Q: What are the target and the starting binder?

A: The target is the SCP2 sterol-binding domain-containing protein from a Thermoleophilia bacterium, or one domain of it: MAETATVVAVFKDMEGKFKADKAAGIDATFQFDITGDGGGQWNAKIENGEATFSEGAAEAPTVTITALDEDWVNIVNGQLNPQMAFMTGKIKVKGDIGLATKLGTLFL

The starting design is a 94-residue minibinder: DQPERDVERNLAAMNFEELAFSVKAAKDFLAMLFQRDPELARLNRELSREFDAVIAGAQGGSEADKEALRSIFRQMFRLFREWQRREREAALRQ

The two are predicted to dock like this:
Amino acid sequence: MAETATVVAVFKDMEGKFKADKAAGIDATFQFDITGDGGGQWNAKIENGEATFSEGAAEAPTVTITALDEDWVNIVNGQLNPQMAFMTGKIKVKGDIGLATKLGTLFL
Amino acid sequence: DQPERDVERNLAAMNFEELAFSVKAAKDFLAMLFQRDPELARLNRELSREFDAVIAGAQGGSEADKEALRSIFRQMFRLFREWQRREREAALRQ
């Protein structure tokens, strides 16, 4: 299990890694529901080539990604490929699957 | 080896409804990944038709229905691994 501070740090890392040049034409909200003792809820709203990260649940997310805290840490740290994580069941996706496929390009 | 074992563990743990959702989600995910690979896209569509047939003929989630869904997912996973291999080779040539 990851600690909450560790999951917070990986979301700050994702914010710093956001690739604005890859976000052209995207107007969407990613919801991240992280389970486990270190988990919580975060969202990233992409608009006008910028991403705004907030803690908590978005009202109408375009896509929701659910993962266990330690799996999520491994994904963001590059220890676990996000597409492989999806195919092995370590990420669950609800909503816009096409947007979900861009997770790595946009934030990792 | 480890990813294949993770898939088998996940498939074994799921009931019929979970298997159906997993195959459907994999189908949609792979359709997006394979947009520029007509061969893999065609194979995914064939597996998608098999999935639809299993769902249409399902008898309340029998063991046979569940094993059919597991078999389809395994085939989808093999397509995903082949796609990864092709992407890795393409990246090395750039």

Q: Where do they meet?

A: Binder helices 2 and 4 cover a largely nonpolar patch around target Met84, Phe86, Met87 and Ile97, while helix 1 reaches target Met84 and Thr88. All structures and binding outcomes here are computed, not measured, and may be mistaken.

Q: The first design changes binder alanine 26 to proline, methionine 32 to histidine and arginine 81 to leucine. Ala26 touches target Met87, Met32 target Gly98 and Thr101, and Arg81 target Met84. Stronger binder, weaker binder or no change?

A: A weaker binder is predicted. Pro26 adds target Phe86, His32 trades target Thr101 for Ile97, and Leu81 only grazes target Met84. Proline may strain helix 2, though no substitution is isolated.

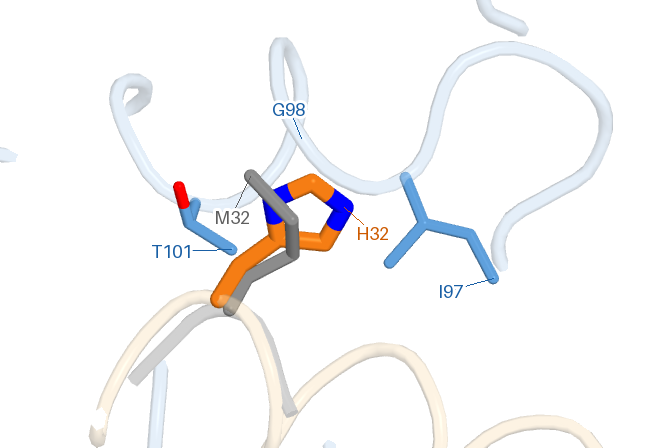
Methionine 32 to histidine, with the old side chain gray, the new one orange, and target Ile97, Gly98 and Thr101 blue. Only one of the repeated predictions is pictured each time, with dashes for its possible hydrogen bonds; some don't hold up in repeat predictions, and the text doesn't count them.

Q: Take phenylalanine 29 to threonine, arginine 81 to isoleucine and tryptophan 83 to leucine. Phe29 spans target Gln83, Phe86, Met87, Ile97 and Thr101; Arg81 meets target Met84, and binder Trp83 target Gln83. The predicted consequence?

A: Decline. Thr29 keeps only target Thr101, Ile81 hardly reaches the target and Leu83 has no stable contact. Gains elsewhere on helix 2 apparently cannot replace the larger side chains.

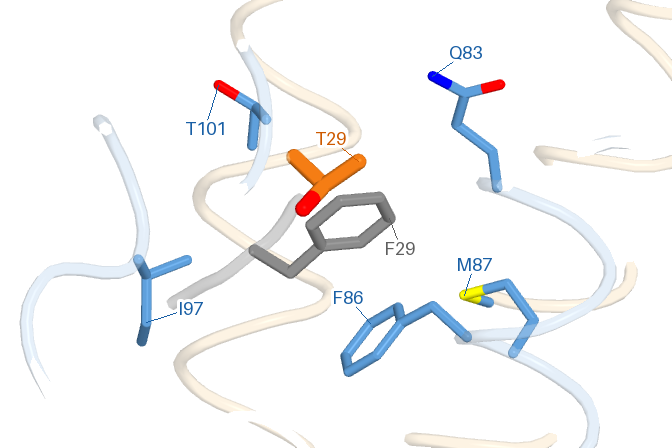
Phenylalanine 29 to threonine, with target Gln83, Phe86, Met87, Ile97 and Thr101.

Q: How would asparagine 10 to serine, serine 22 to tryptophan and aspartate 28 to glutamate change engagement? Asn10 skims target Thr88 and Gly89, Ser22 has no lasting contact, and Asp28 touches target Ile97.

A: They strengthen predicted engagement, and this becomes the incumbent, the best design so far and the base for further substitutions. Ser10 hydrogen-bonds to the backbone of target Thr88, and Glu28 stays against target Ile97. Trp22 covers target Phe86, Thr88 and Gly89 and hydrogen-bonds to the Phe86 backbone. Its indole plausibly helps by both burying surface and donating a hydrogen bond, but credit belongs to the set.

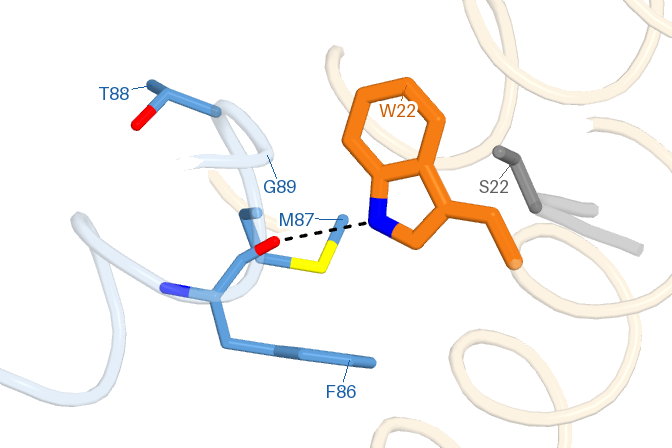
Serine 22 to tryptophan, with target Phe86, Met87, Thr88 and Gly89.

Q: Rate phenylalanine 73 to glutamate with phenylalanine 80 to methionine. Both rings touch target Met87, and Phe80 also meets target Gln83 and Met84. Helps, hurts or neutral?

A: It hurts predicted binding badly, and no reliable bound arrangement emerges. A charge beside the target's methionine and the loss of two rings are both plausible causes.

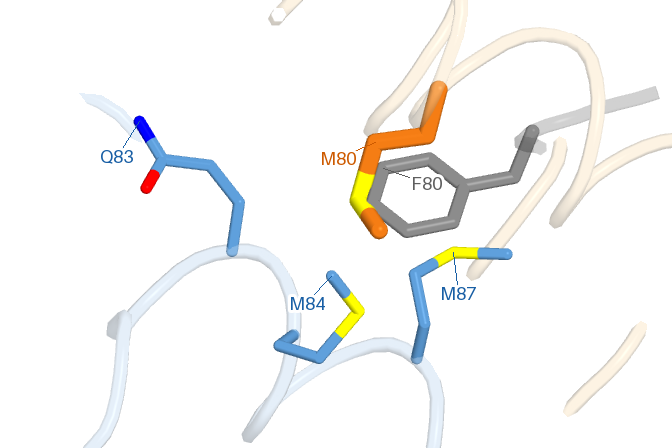
Phenylalanine 80 to methionine, with target Gln83, Met84 and Met87.

Q: Is binding preserved, improved or reduced after leucine 33 to phenylalanine and arginine 81 to glutamate? Leu33 brushes target Gln83, and Arg81 rests on target Met84.

A: Reduced, in the prediction. Phe33 settles against target Gln83, but Glu81 loses contact and binder Phe29 leaves target Gln83 and Met87. The added ring may crowd its neighbor.

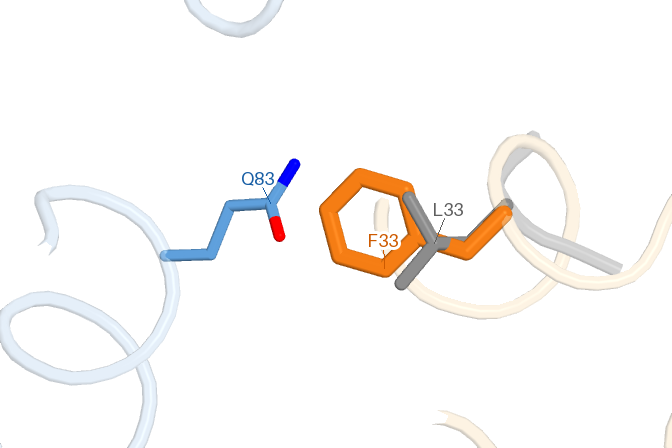
Leucine 33 to phenylalanine, with target Gln83.

Q: Sort glutamate 28 to serine with phenylalanine 29 to tyrosine: stronger, weaker or unchanged? Glu28 touches target Ile97, and Phe29 target Gln83, Phe86, Met87 and Thr101.

A: Much weaker, as modelled. Tyr29 loses target Thr101, Ser28 scarcely reaches target Ile97, and binder Met32 loses that isoleucine. An awkwardly buried hydroxyl or thinner cover over the isoleucine could be responsible.

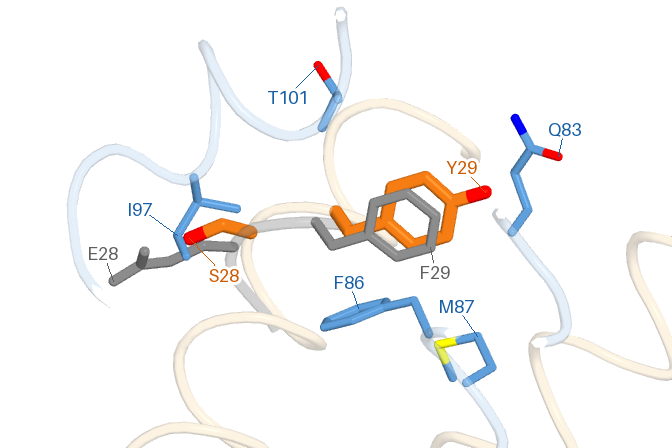
Phenylalanine 29 to tyrosine and glutamate 28 to serine, with target Phe86, Met87, Ile97 and Thr101.

Q: What word describes aspartate 6 to glutamate with phenylalanine 77 to lysine? In the incumbent, Asp6 touches target Thr88 and forms a salt bridge with target Lys90; Phe77 covers target Met84, Met87 and Thr88.

A: Decline, and a steep one in predicted binding. The binder cannot be placed with confidence. The likelier cause is Lys77, which puts a charge where a ring lies against two methionines.

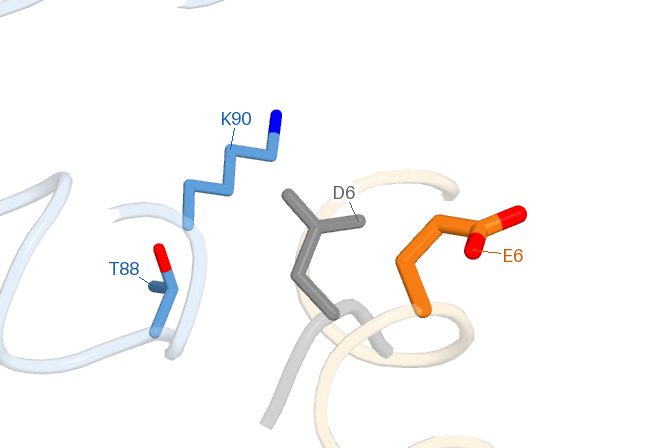
Aspartate 6 to glutamate, laid onto the earlier pose, with target Thr88 and Lys90.

Q: How does engagement change with aspartate 6 to glutamate and valine 7 to leucine? Both old residues touch target Thr88, and Asp6 pairs with target Lys90.

A: Predicted engagement strengthens, and both substitutions join the incumbent. Glu6 keeps the salt bridge and also lies against target Lys90, perhaps thanks to its extra length, while Leu7 only skims target Met87 and Thr88. Their contributions are not separated, but Glu6 appears tolerated, which points to Lys77 in the previous design.

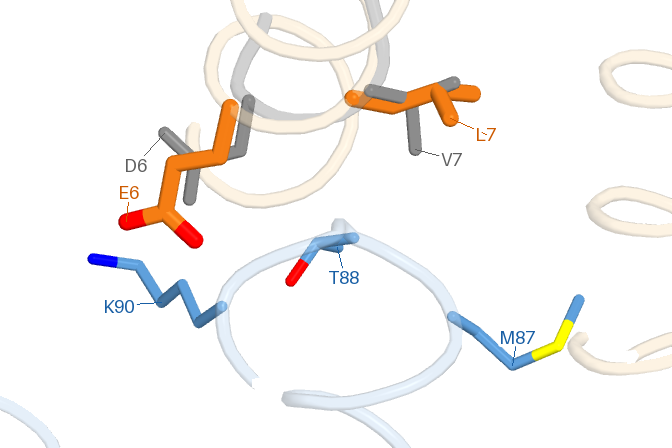
Aspartate 6 to glutamate and valine 7 to leucine, with target Met87, Thr88 and Lys90.

Q: Do leucine 7 to serine, alanine 25 to isoleucine and phenylalanine 29 to alanine help, hurt or do neither? Leu7 grazes target Met87 and Thr88, Ala25 touches target Phe86, and Phe29 covers the central patch.

A: They hurt greatly in the prediction, leaving no dependable placement. Removing the central ring probably leaves a hole that Ile25 cannot fill.

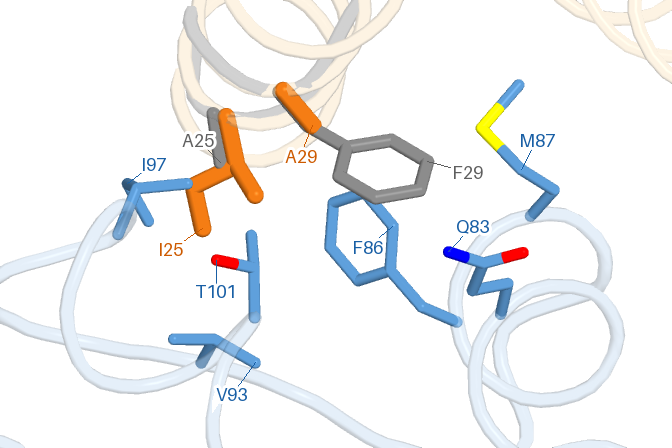
Phenylalanine 29 to alanine and alanine 25 to isoleucine, laid onto the earlier pose, with target Phe86, Met87, Val93 and Ile97.

Q: Is binding preserved, improved or reduced by alanine 25 to serine and methionine 32 to leucine? Ala25 meets target Phe86, and Met32 target Ile97 and Gly98.

A: Predicted binding is sharply reduced. Ser25 touches target Thr88 instead, Leu32 keeps only target Ile97, and binder Phe21, Ala26 and Glu28 lose contacts. These modest substitutions seem to unseat helix 2.

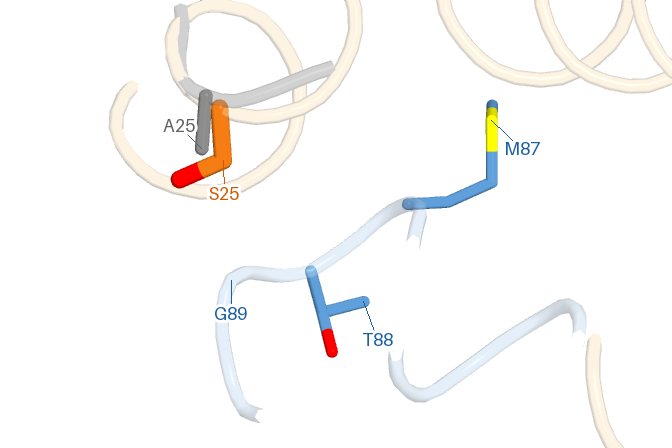
Alanine 25 to serine, with the old binder overlaid, beside target Met87, Thr88 and Gly89.

Q: Consider glutamate 6 to tyrosine, leucine 7 to tryptophan and alanine 26 to glutamate. Glu6 pairs with target Lys90, Leu7 brushes target Met87 and Thr88, and Ala26 touches target Phe86. Stronger, weaker or unchanged?

A: Far weaker, by prediction. The binder sits differently, with Tyr6 on target Lys92, Trp7 on target Phe86, and Glu26 on target Gln83 and Met87. The original fit may not accommodate the added bulk and relocated charge.

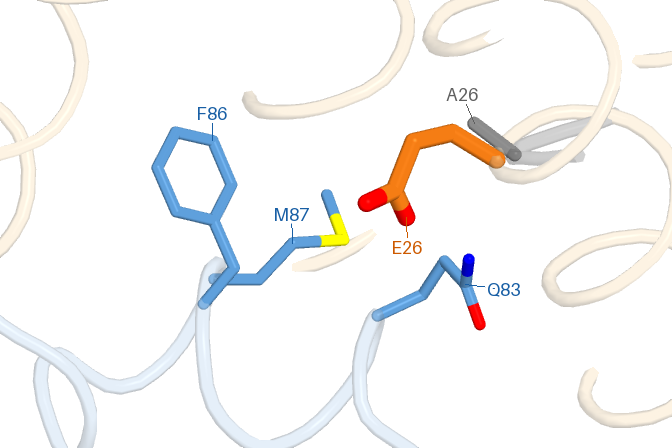
Alanine 26 to glutamate, with the old binder overlaid, beside target Gln83, Phe86 and Met87.

Q: Briefly, what follows from alanine 25 to leucine and phenylalanine 29 to asparagine? Both old residues touch target Phe86, and Phe29 also target Gln83, Met87 and Thr101.

A: A large predicted decline. The binder repositions, with Leu25 on target Thr88 and Asn29 hydrogen-bonding to the backbone of target Phe86 and Met87. Those bonds apparently do not repay the lost aromatic packing.

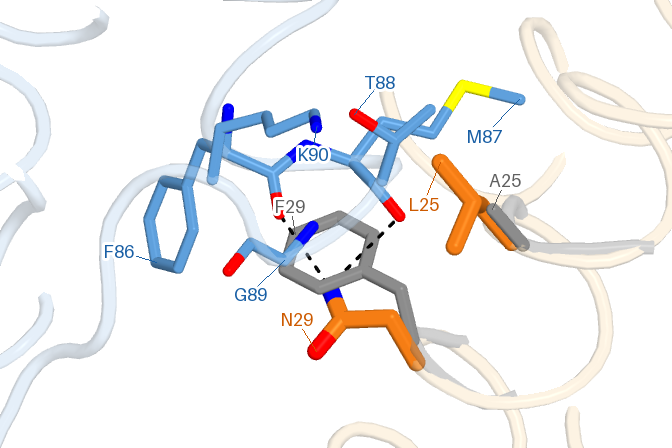
Phenylalanine 29 to asparagine and alanine 25 to leucine, with the old binder overlaid, beside target Phe86, Met87 and Thr88.

Q: How would leucine 33 to isoleucine, phenylalanine 73 to lysine and phenylalanine 77 to leucine affect engagement? Leu33 skims target Gln83, Phe73 touches target Met87, and Phe77 target Met84, Met87 and Thr88.

A: They greatly weaken modelled engagement. Ile33 stays marginal, Lys73 holds no contact, Leu77 keeps only target Met87, and binder Glu6 loses its salt bridge. The target's methionines seem to prefer broad aromatic faces.

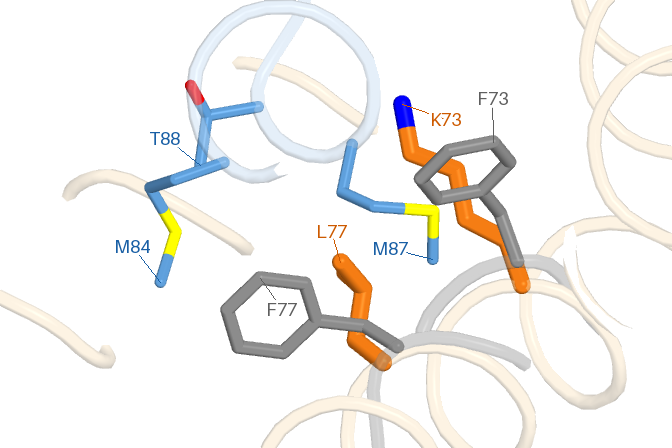
Phenylalanine 77 to leucine and phenylalanine 73 to lysine, with target Met84, Met87 and Thr88.

Q: Rate serine 10 to asparagine with phenylalanine 21 to aspartate. Ser10 bonds to the backbone of target Thr88, and Phe21 leans on target Lys94.

A: About neutral in the prediction, so the incumbent stays. Asn10 keeps the hydrogen bond and adds target Gly89. Asp21 forms a salt bridge with target Lys94 while binder Glu6 loses its own, so gains and losses may cancel.

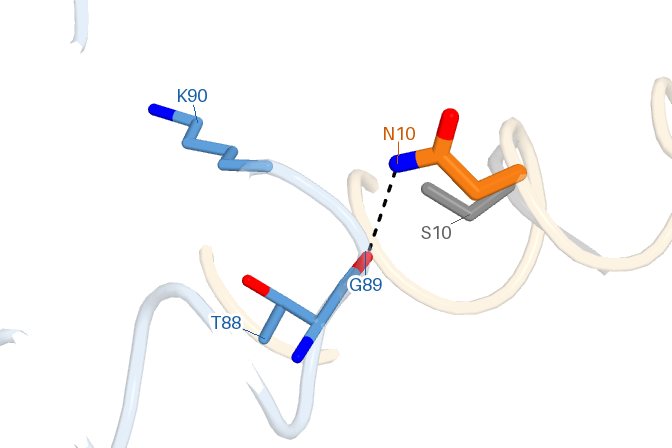
Serine 10 to asparagine, with target Thr88, Gly89 and Lys90.

Q: Do glutamate 6 to phenylalanine and phenylalanine 80 to glutamine preserve, improve or reduce binding? Glu6 pairs with target Lys90, and Phe80 covers target Gln83, Met84 and Met87.

A: They severely reduce expected binding, and no trustworthy complex emerges. Losing the charge pair, the ring or both could explain it.

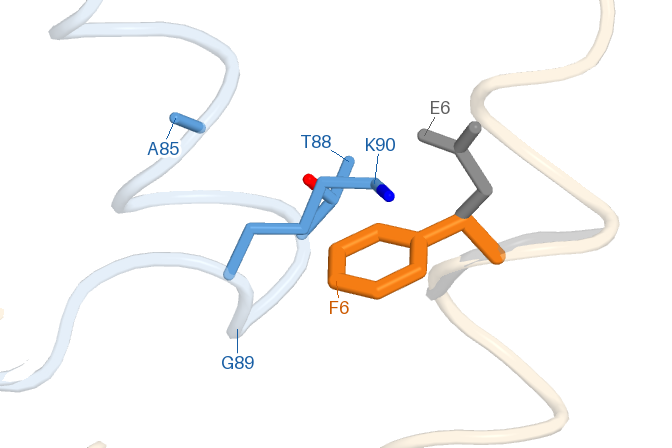
Glutamate 6 to phenylalanine, laid onto the earlier pose, with target Ala85, Thr88, Gly89 and Lys90.

Q: Sort alanine 25 to phenylalanine with phenylalanine 29 to histidine, where both old residues share target Phe86. Stronger, weaker or no change?

A: A much weaker binder is predicted. In a different arrangement, Phe25 meets target Thr88 and His29 bonds to the backbone of target Phe86, Met87 and Gly89. A polar ring may be a poor substitute, or Phe25 may force the move.

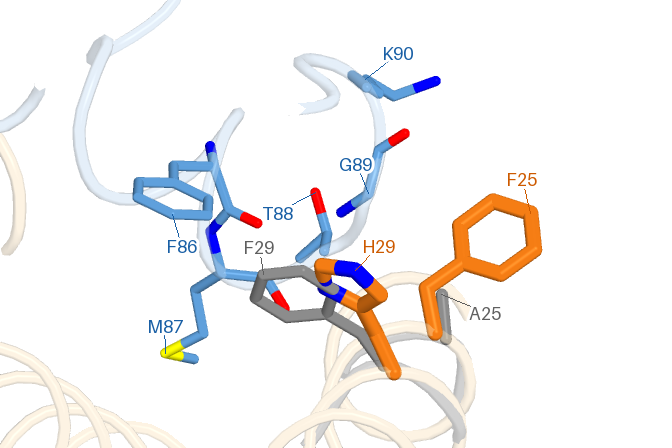
Phenylalanine 29 to histidine and alanine 25 to phenylalanine, with the old binder overlaid, beside target Phe86, Met87, Thr88 and Gly89.

Q: Sum up phenylalanine 29 to tyrosine with phenylalanine 77 to tyrosine. Both old rings touch target Met87 and its neighbors.

A: A steep computed decline, with the binder's position left uncertain. Only two hydroxyls are added, which suggests that at least one lands where there is no room or no hydrogen-bond partner.

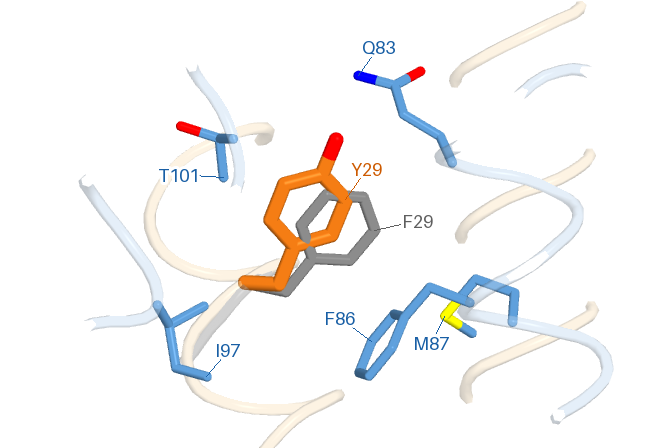
Phenylalanine 29 to tyrosine, laid onto the earlier pose, with target Gln83, Phe86, Met87, Ile97 and Thr101.

Q: How would methionine 14 to glutamate, alanine 25 to tyrosine and phenylalanine 29 to isoleucine change engagement? Met14, in a loop, has no regular contact; Ala25 touches target Phe86, and Phe29 the central patch.

A: They weaken predicted engagement. Glu14 forms a salt bridge with target Lys92. Tyr25 covers target Phe86, Val93, Lys94 and Ile97 and bonds to the backbone of target Gly95. Ile29 touches only target Phe86 and Ile97, so the additions may only partly offset the missing ring.

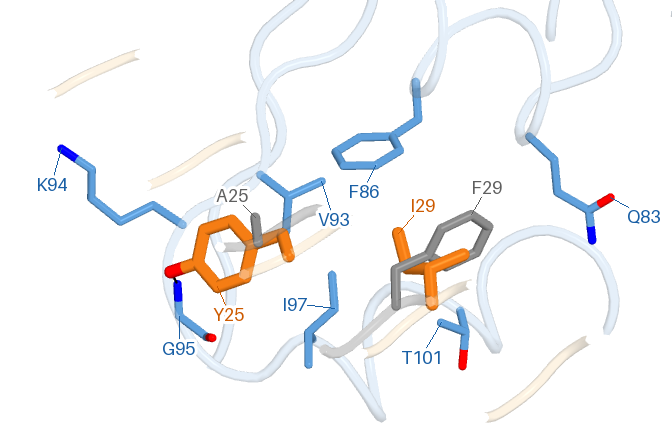
Phenylalanine 29 to isoleucine and alanine 25 to tyrosine, with target Phe86, Val93, Lys94, Gly95 and Ile97.

Q: Which design is best overall?

A: The one carrying aspartate 6 to glutamate, valine 7 to leucine, asparagine 10 to serine, serine 22 to tryptophan and aspartate 28 to glutamate. Its interface is confidently modelled, and its predicted binding is far better than the starting design's.

Its sequence is: DQPERELERSLAAMNFEELAFWVKAAKEFLAMLFQRDPELARLNRELSREFDAVIAGAQGGSEADKEALRSIFRQMFRLFREWQRREREAALRQ

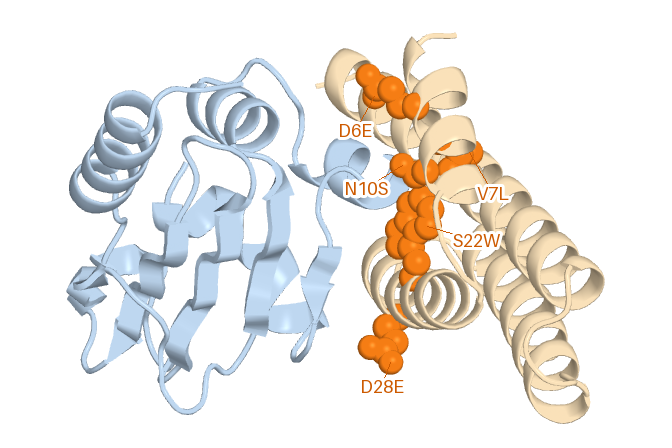
The whole complex, with the target pale blue, the binder pale orange and side chains that differ from the start as orange spheres.

Q: What does this target want from a binder?

A: The predictions favor phenylalanines at binder positions 29, 73, 77 and 80, all gathered around target Met87. Beside them, they favor small residues at 25 and 26 against target Phe86, and long side chains in Glu28 and Met32 against target Ile97 and Arg81 against target Met84.

At the rim, they favor tryptophan at binder position 22, a hydrogen-bonding residue at 10 for the backbone of target Thr88, and glutamate at 6 for target Lys90. They disfavor shrinking the core rings or giving them charge or polarity, even in exchange for new hydrogen bonds. Because every design combines substitutions, each preference at a single position remains an inference.